A single cysteine, in a site rich in aromatic side chains, marks the surface considered here on a DUF427 domain-containing protein from Sneathiella. The binder is a 63-residue minibinder. All structures and outcomes below are computed predictions, and none comes from a laboratory measurement.

Target sequence: MQSAPGFTNNPAHKIVISLSSKRCHIFCDDQLIASTENALELDESGYATRYYIPLSDCTQSFFVPSDHTTYCPFKGHARYWSLMVGGRKIKNAVWGYDAPFNECAALKDHVCFYTELEGFDLRAD

Starting binder: QKPGIRKVMVEVELPDGSDEILVILDLEKKKIIQIPRKENYQNNLEELKKKVKEKVDKEVFGR

Structure prediction before any mutation:
């Protein structure tokens, strides 16, 4: 377990992770990719809410592991998947944190979708 | 997509590595409408906006 170093350099930065009261469905090219009643809502200073979905509630046969990684000094190292949907590959459309920093520990075993990409429809109700 | 509105992927170099960022453009007004960020790897919105604008001006608008 590791504390996020980003808060040392930016102590005013705020991240709140809460259990969503909404049912979440993610479609891509009319295929249901994820459906959950257990989404997390992540609210972060300066950004719109992101929905983090339990990996176990995703149709993982659509997921293609990716070598792409990014780093967030508040959340940790993100690993990525592409999606393969009906023969269309959507590069690096999914990310998650295998070892999130302590402040974001709830993100473990959850993924987030880049739902602004073409073909996505996120329904949260 | 609406006419004149285009979604493009732009590769940018950030302090913690390169990434591909979705950018929504108004091609008629030659303006960036939105940069829907992958919030989970960076938190410096102004630096991201600057780098995206530089790349779009060069690679999309030919400047």
């Amino acid at each position: 377990m590791q504390s996020a170093p980003g808060f040392t350099n930016n102590p005013a930065h705020k991240i709140v992770i809460s259990l969503s009261s909404k049912r979440c469905h993610i479609f891509c090219d009319d295929q249901l990719i994820a459906s959950t009643e257990n989404a997390l809502e992540l609210d972060e200073s300066g950004y719109a809410t992101r929905y983090y979905i339990p990996l176990s509630d995703c149709t993982q046969s659509f997921f293609v592991p990716s070598d792409h990684t990014t780093y967030c000094p508040f959340k940790g190292h993100a690993r990525y998947w592409s999606l393969m949907v009906g023969g269309r590959k959507i590069k690096n459309a999914v990310w998650g944190y295998d070892a999130p920093f302590n402040e974001c520990a709830a993100l473990k075993d959850h993924v987030c979708f880049y739902t602004e990409l073409e073909g996505f429809d996120l329904r949260a109700d | 997509q609406k006419p004149g509105i285009r979604k493009v992927m732009v590769e940018v170099e950030l302090p913690d590595g390169s990434d591909e960022i979705l950018v929504i453009l108004d091609l008629e007004k030659k303006k960036i409408i939105q940069i829907p960020r992958k919030e989970n790897y960076q938190n410096n919105l102004e630096e991201l906006k600057k780098k995206v604008k530089e790349k779009v001006d060069k690679e999309v608008f030919g400047r």

Each trial makes swaps in the running best, initially the starting binder, and is compared with it.

Q: The starting binder has no reliable position on the target, so its strand residue Glu20 and loop residue Arg37 have no known partners. What does E20K/R37K do?

A: It comes out behind in the prediction. The variant is also unplaced, so contacts cannot explain the result.

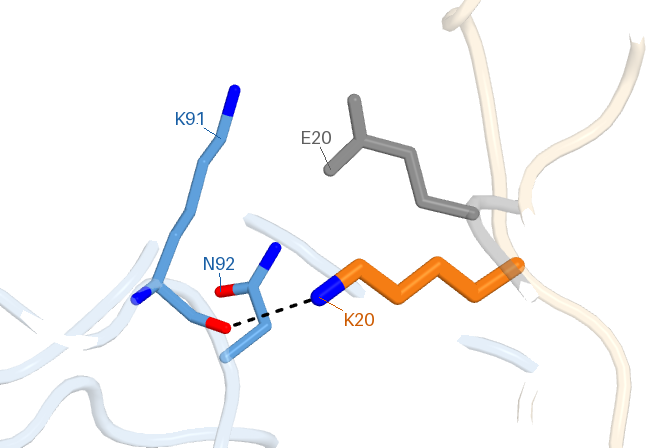
E20K near target Lys91 and Asn92, with the old side chain gray, the new one orange and target residues blue. These views use one predicted model apiece and draw its polar contacts as dashes; the discussion ignores those that don't recur across predictions.

Q: Binder Asn43, in a loop, likewise has no known partner. What follows from N43L?

A: Predicted affinity increases greatly, and the binder now settles on the target. Leu43 itself makes no consistent contact, so it may act indirectly by shaping the loop. N43L is carried forward.

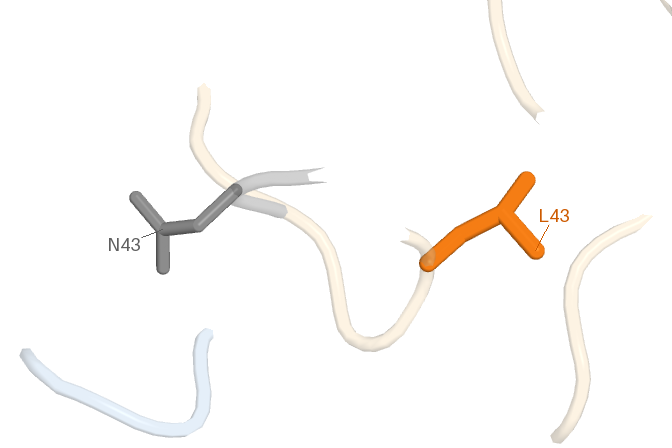
N43L, with the old binder overlaid on the new pose and no target residue near enough to draw.

Q: In the same loop, Lys38 rests against target Trp95 and Tyr114, and Gln42 against target Tyr71 and Pro73. How does K38R/Q42G fare?

A: The modelled interaction gets stronger, and both swaps stay. Arg38 keeps the lysine's partners, adds target Tyr80 and hydrogen-bonds to the backbone of target Asn92. Gly42 only grazes Pro73, while binder Asn40 now lies against target Glu44. Arginine's flat, charged tip plausibly suits the aromatic rings, though glycine's flexibility may also contribute.

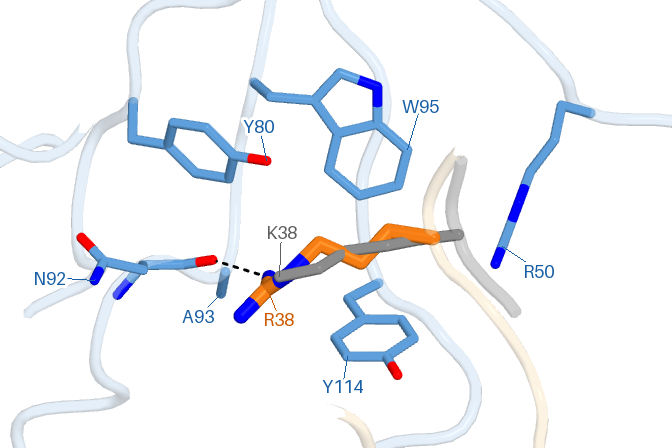
K38R among target Tyr80, Asn92, Trp95 and Tyr114.

Q: Binder Glu39, also in this loop, forms a salt bridge with target Lys75, hydrogen-bonds to Tyr97 and touches Cys72. Its backbone bonds to target Tyr47, and its charge lies near that of target Glu44. What about E39V?

A: This swap is predicted to weaken binding sharply, and the binder loses its defined position. Valine can form neither side-chain bond, which probably costs more than any relief from repulsion by Glu44.

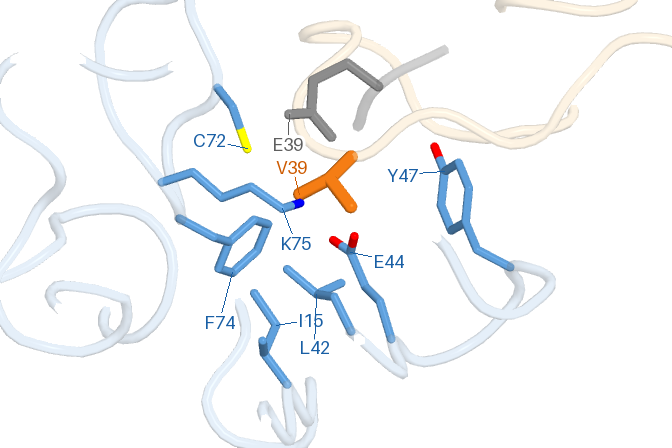
E39V overlaid on the earlier pose, near target Glu44, Tyr47, Cys72 and Lys75.

Q: Met9, on the binder's first strand, touches target Leu117, and loop residue Tyr41 touches target Thr70. Where does M9A/Y41F land?

A: Far behind in the prediction, with no dependable placement. Alanine shortens a hydrophobic contact and phenylalanine removes a hydroxyl; either could be responsible.

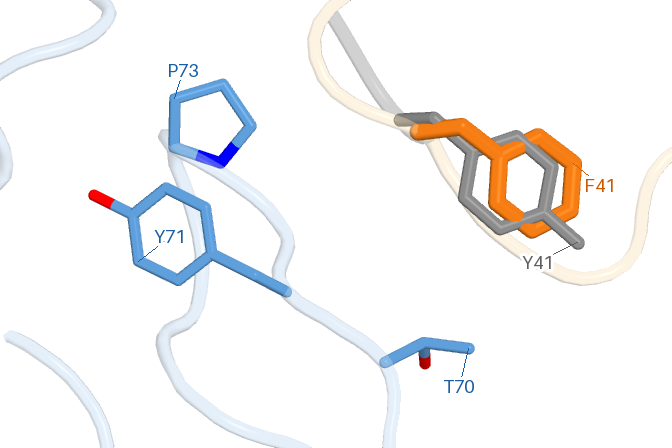
Y41F beside target Thr70, Tyr71 and Pro73.

Q: Binder Glu20 now pairs with target Lys91. Binder Arg37 lies against target Tyr47 and hydrogen-bonds to it and to the Gly46 backbone, while its own backbone bonds to target Arg50. What happens with E20S/R37Y?

A: Predicted affinity decreases steeply, and no clear arrangement emerges. Serine gives up the salt bridge, and a rigid ring may fit poorly at position 37, but the effects cannot be separated.

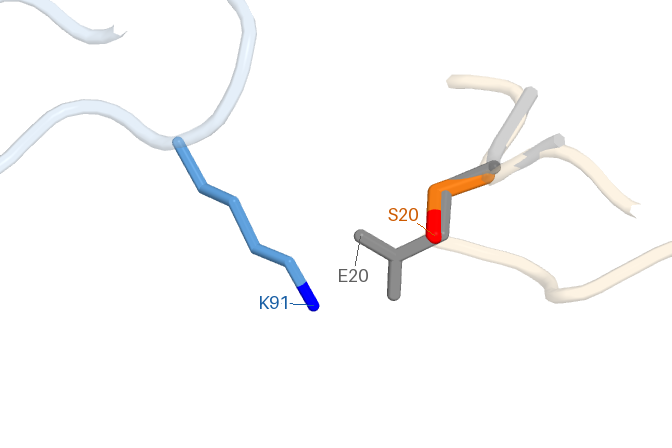
E20S overlaid on the earlier pose, beside target Lys91.

Q: Lys7, on the binder's first strand, hydrogen-bonds to the backbone of target Glu116. Binder Asn40 bonds to target His13 and Glu44 and sits against Tyr47 and Phe74. What is the effect of K7D/N40E?

A: The modelled interaction gets much weaker, leaving the binder's position uncertain. Both swaps put negative charge near a target glutamate, so repulsion is a reasonable guess.

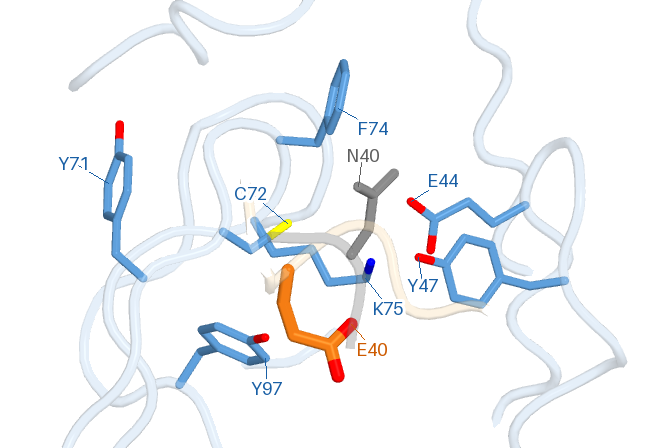
N40E overlaid on the earlier pose, near target Glu44, Tyr47 and Phe74.

Q: Binder Glu20 pairs with target Lys91, Arg38 lies among the target's rings, and Asn40 bonds to target His13 and Glu44. How does E20R/R38F/N40H compare?

A: It comes out well behind in the prediction and fails to dock convincingly. Arg20 would face a like charge, Phe38 cannot make arginine's side-chain hydrogen bond, and His40 adds bulk. Any of these might matter.

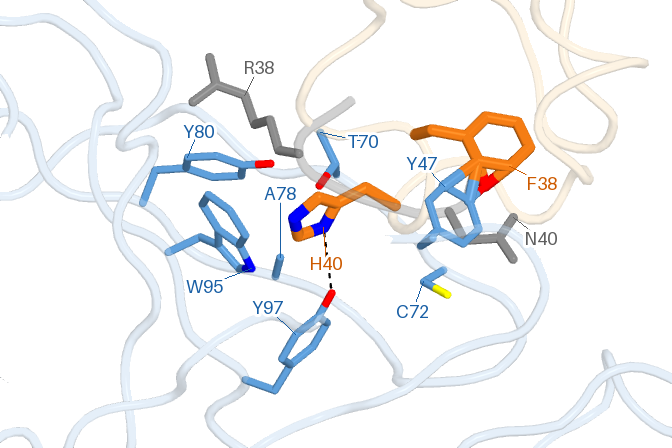
N40H and R38F near target Tyr47, Cys72, Tyr80 and Trp95.

Q: Binder Arg38 touches target Tyr80, Trp95 and Tyr114, and Glu39 pairs with target Lys75. What does R38W/E39A bring?

A: A large decrease in predicted affinity, with no settled position. Losing the acid could suffice, as E39V suggests, so this says little about tryptophan alone.

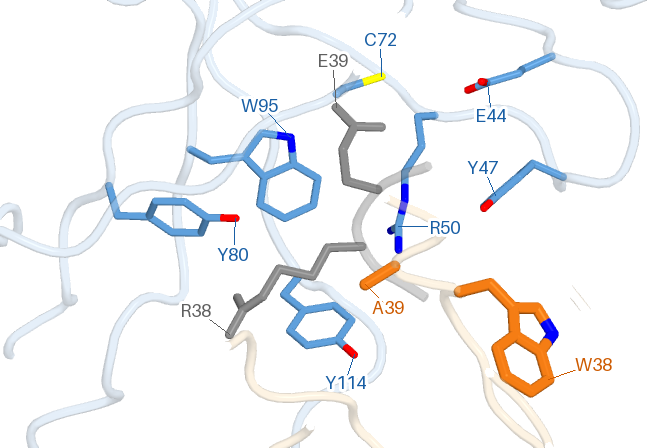
E39A and R38W overlaid on the earlier pose, near target Cys72, Tyr80, Trp95 and Tyr114.

Q: Asp19, on the binder's second strand, hydrogen-bonds to target His68 and touches Thr70. Binder Gly42 brushes target Pro73. What comes of D19Q/G42V?

A: The pair is predicted to weaken binding greatly, and the placement becomes unreliable. Glutamine may suit His68 less well than a short acid does, or valine's branched side chain may restrict the loop.

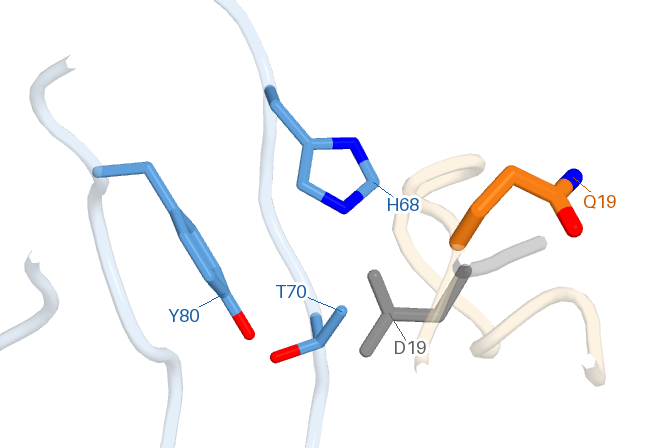
D19Q overlaid on the earlier pose, near target His68, Thr70 and Tyr80.

Q: Binder Arg37 and Asn40 both touch target Tyr47, and Asn40 also bonds to target Glu44. How does the prediction treat R37D/N40D?

A: The modelled interaction gets far weaker, without a trustworthy arrangement. The loop would carry acids at 37, 39 and 40, which may repel one another and target Glu44.

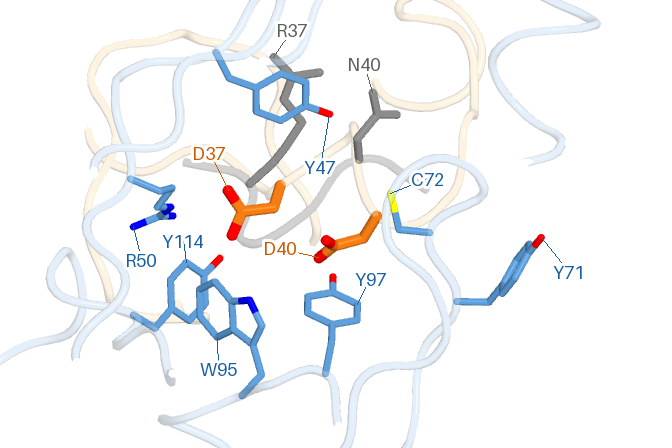
N40D and R37D overlaid on the earlier pose, near target Tyr47, Arg50 and Cys72.

Q: Binder Asn40 nestles among target Glu44, Tyr47 and Phe74, while Tyr41 meets target Thr70. What does N40W/Y41V change?

A: Predicted affinity decreases markedly, and the binder has no definite seat. Tryptophan may be too large for the space, and valine may fall short of Thr70.

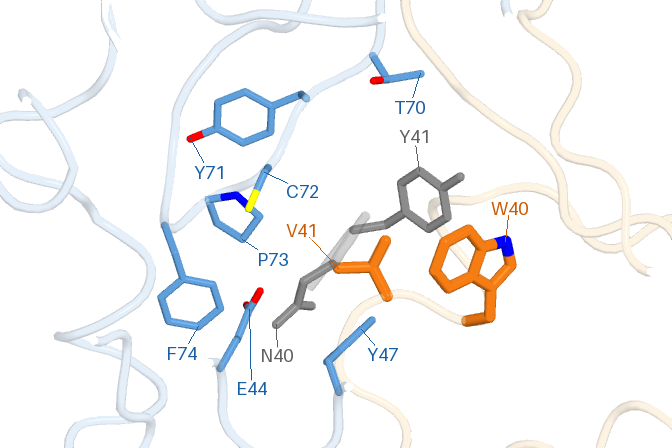
N40W and Y41V overlaid on the earlier pose, near target Glu44, Tyr47, Thr70 and Phe74.

Q: The binder's neighbouring acids, Asp19 and Glu20, engage target His68 and Lys91 respectively. What is the outcome of D19S/E20G?

A: The variant comes out far behind in the prediction, its position unresolved. Both charges disappear, and glycine may also loosen the strand.

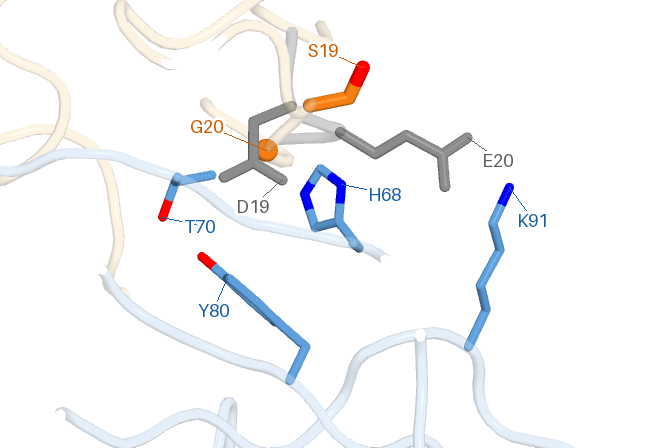
D19S and E20G overlaid on the earlier pose, near target His68, Thr70, Tyr80 and Lys91.

Q: Binder Arg37 bonds to target Gly46, Tyr47 and Arg50, and Asn40 to target His13 and Glu44. Leu45, in the binder's helix, has no lasting target contact. How does R37G/N40S/L45P do?

A: It is predicted to strengthen binding, and all three swaps are carried forward. Gly37 retains only the backbone bond to Arg50. Ser40 still bonds to Glu44 and touches Tyr47, and Pro45 now rests on Gly46 and Tyr47.

Elsewhere, binder Asp19 gains a hydrogen bond to target Tyr80, the Arg38 backbone bonds to Arg50, and a backbone bond to Tyr47 shifts from Glu39 to Leu43. Smaller side chains and a proline at the helix start may let the loop reseat, though no single swap can be credited. The Arg37 side chain is evidently dispensable in this setting.

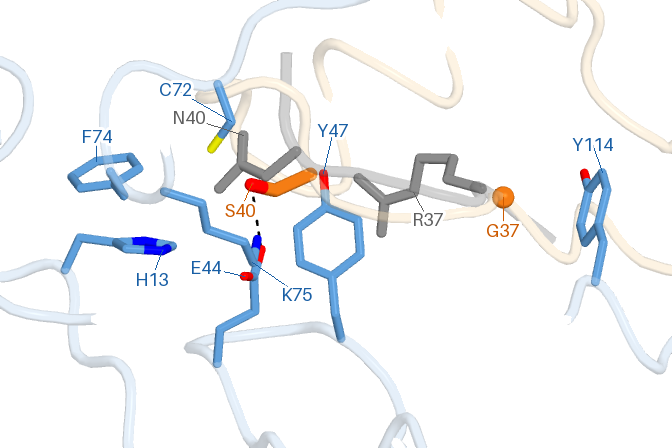
N40S and R37G near target His13, Glu44, Tyr47 and Phe74.

Q: Binder Gly37 holds target Arg50 through its backbone, and Glu39 bonds to target Lys75 and Tyr97. What results from G37N/E39D?

A: Predicted affinity increases, and this variant becomes the running best. Asn37 keeps the backbone bond and adds contact with Tyr47. Asp39 preserves the salt bridge and touches Cys72, although it loses the Tyr97 bond and sits near Glu44. Binder Asp19 also loses its bond to Tyr80. The added packing or the shorter acid may account for the gain; the contacts do not settle which.

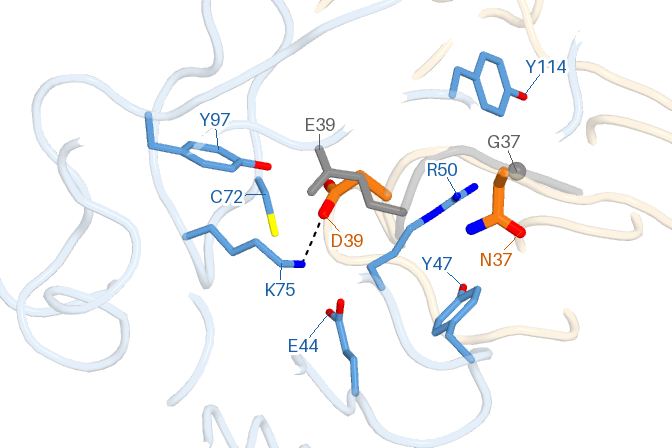
E39D and G37N near target Tyr47, Arg50, Cys72 and Lys75.

Q: Binder Arg38 lies against target Tyr80, Trp95 and Tyr114 and bonds to Asn92, while helix residue Leu48 touches target Tyr47. What does R38L/L48F do?

A: The modelled interaction gets much weaker, and the binder cannot be placed with confidence. Leucine, like phenylalanine and tryptophan before it, removes the positive charge that may suit these rings. Crowding by Phe48 is also possible.

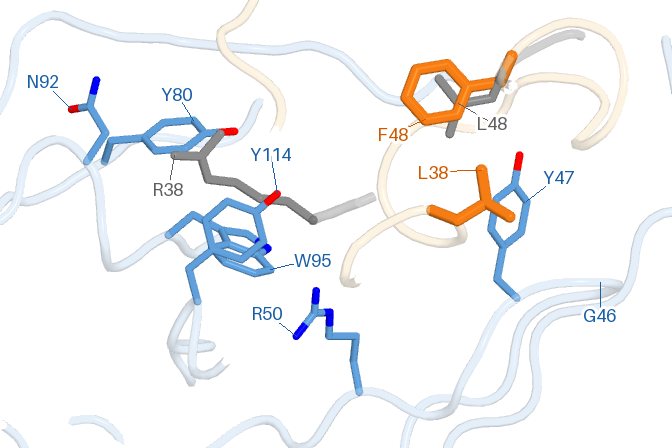
R38L and L48F overlaid on the earlier pose, near target Tyr47, Tyr80, Trp95 and Tyr114.

The overall best is the design produced by G37N/E39D. It differs from the start by R37N/K38R/E39D/N40S/Q42G/N43L/L45P, comes out far ahead of it in the prediction, and has a confidently modelled interface.

Final binder: QKPGIRKVMVEVELPDGSDEILVILDLEKKKIIQIPNRDSYGLNPEELKKKVKEKVDKEVFGR

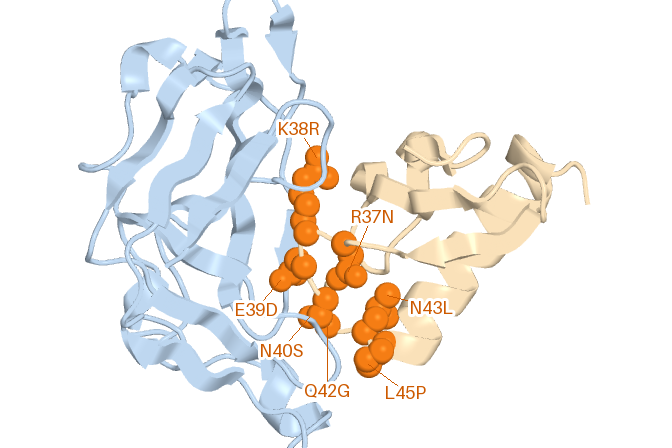
The final complex, with the target pale blue, the binder pale orange and side chains that differ from the start as orange spheres.

For this target, the predictions favor an interface centred on the binder's loop. Position 38 suits arginine, against target Tyr80, Trp95 and Tyr114. Position 39 needs an acid for target Lys75, and position 40 suits a small, neutral hydrogen-bonding residue beside target Glu44. Binder Asn37, Pro45 and Leu48 gather around target Tyr47, while Leu43 appears to help indirectly and through its backbone.

Around this core, the favored design keeps binder Asp19 and Glu20 for target His68 and Lys91, Lys7 for Glu116 and Glu118, Met9 for Leu117, and Tyr41 for Thr70. Binder Leu22 and Pro36 add backbone bonds to target Tyr114.

The predictions argue against removing the acid at 39, placing hydrophobic residues at 38, adding bulk or negative charge at 40, and stripping the acids from 19 and 20. Only the first warning rests on a swap tested alone; the others are inferred from combinations.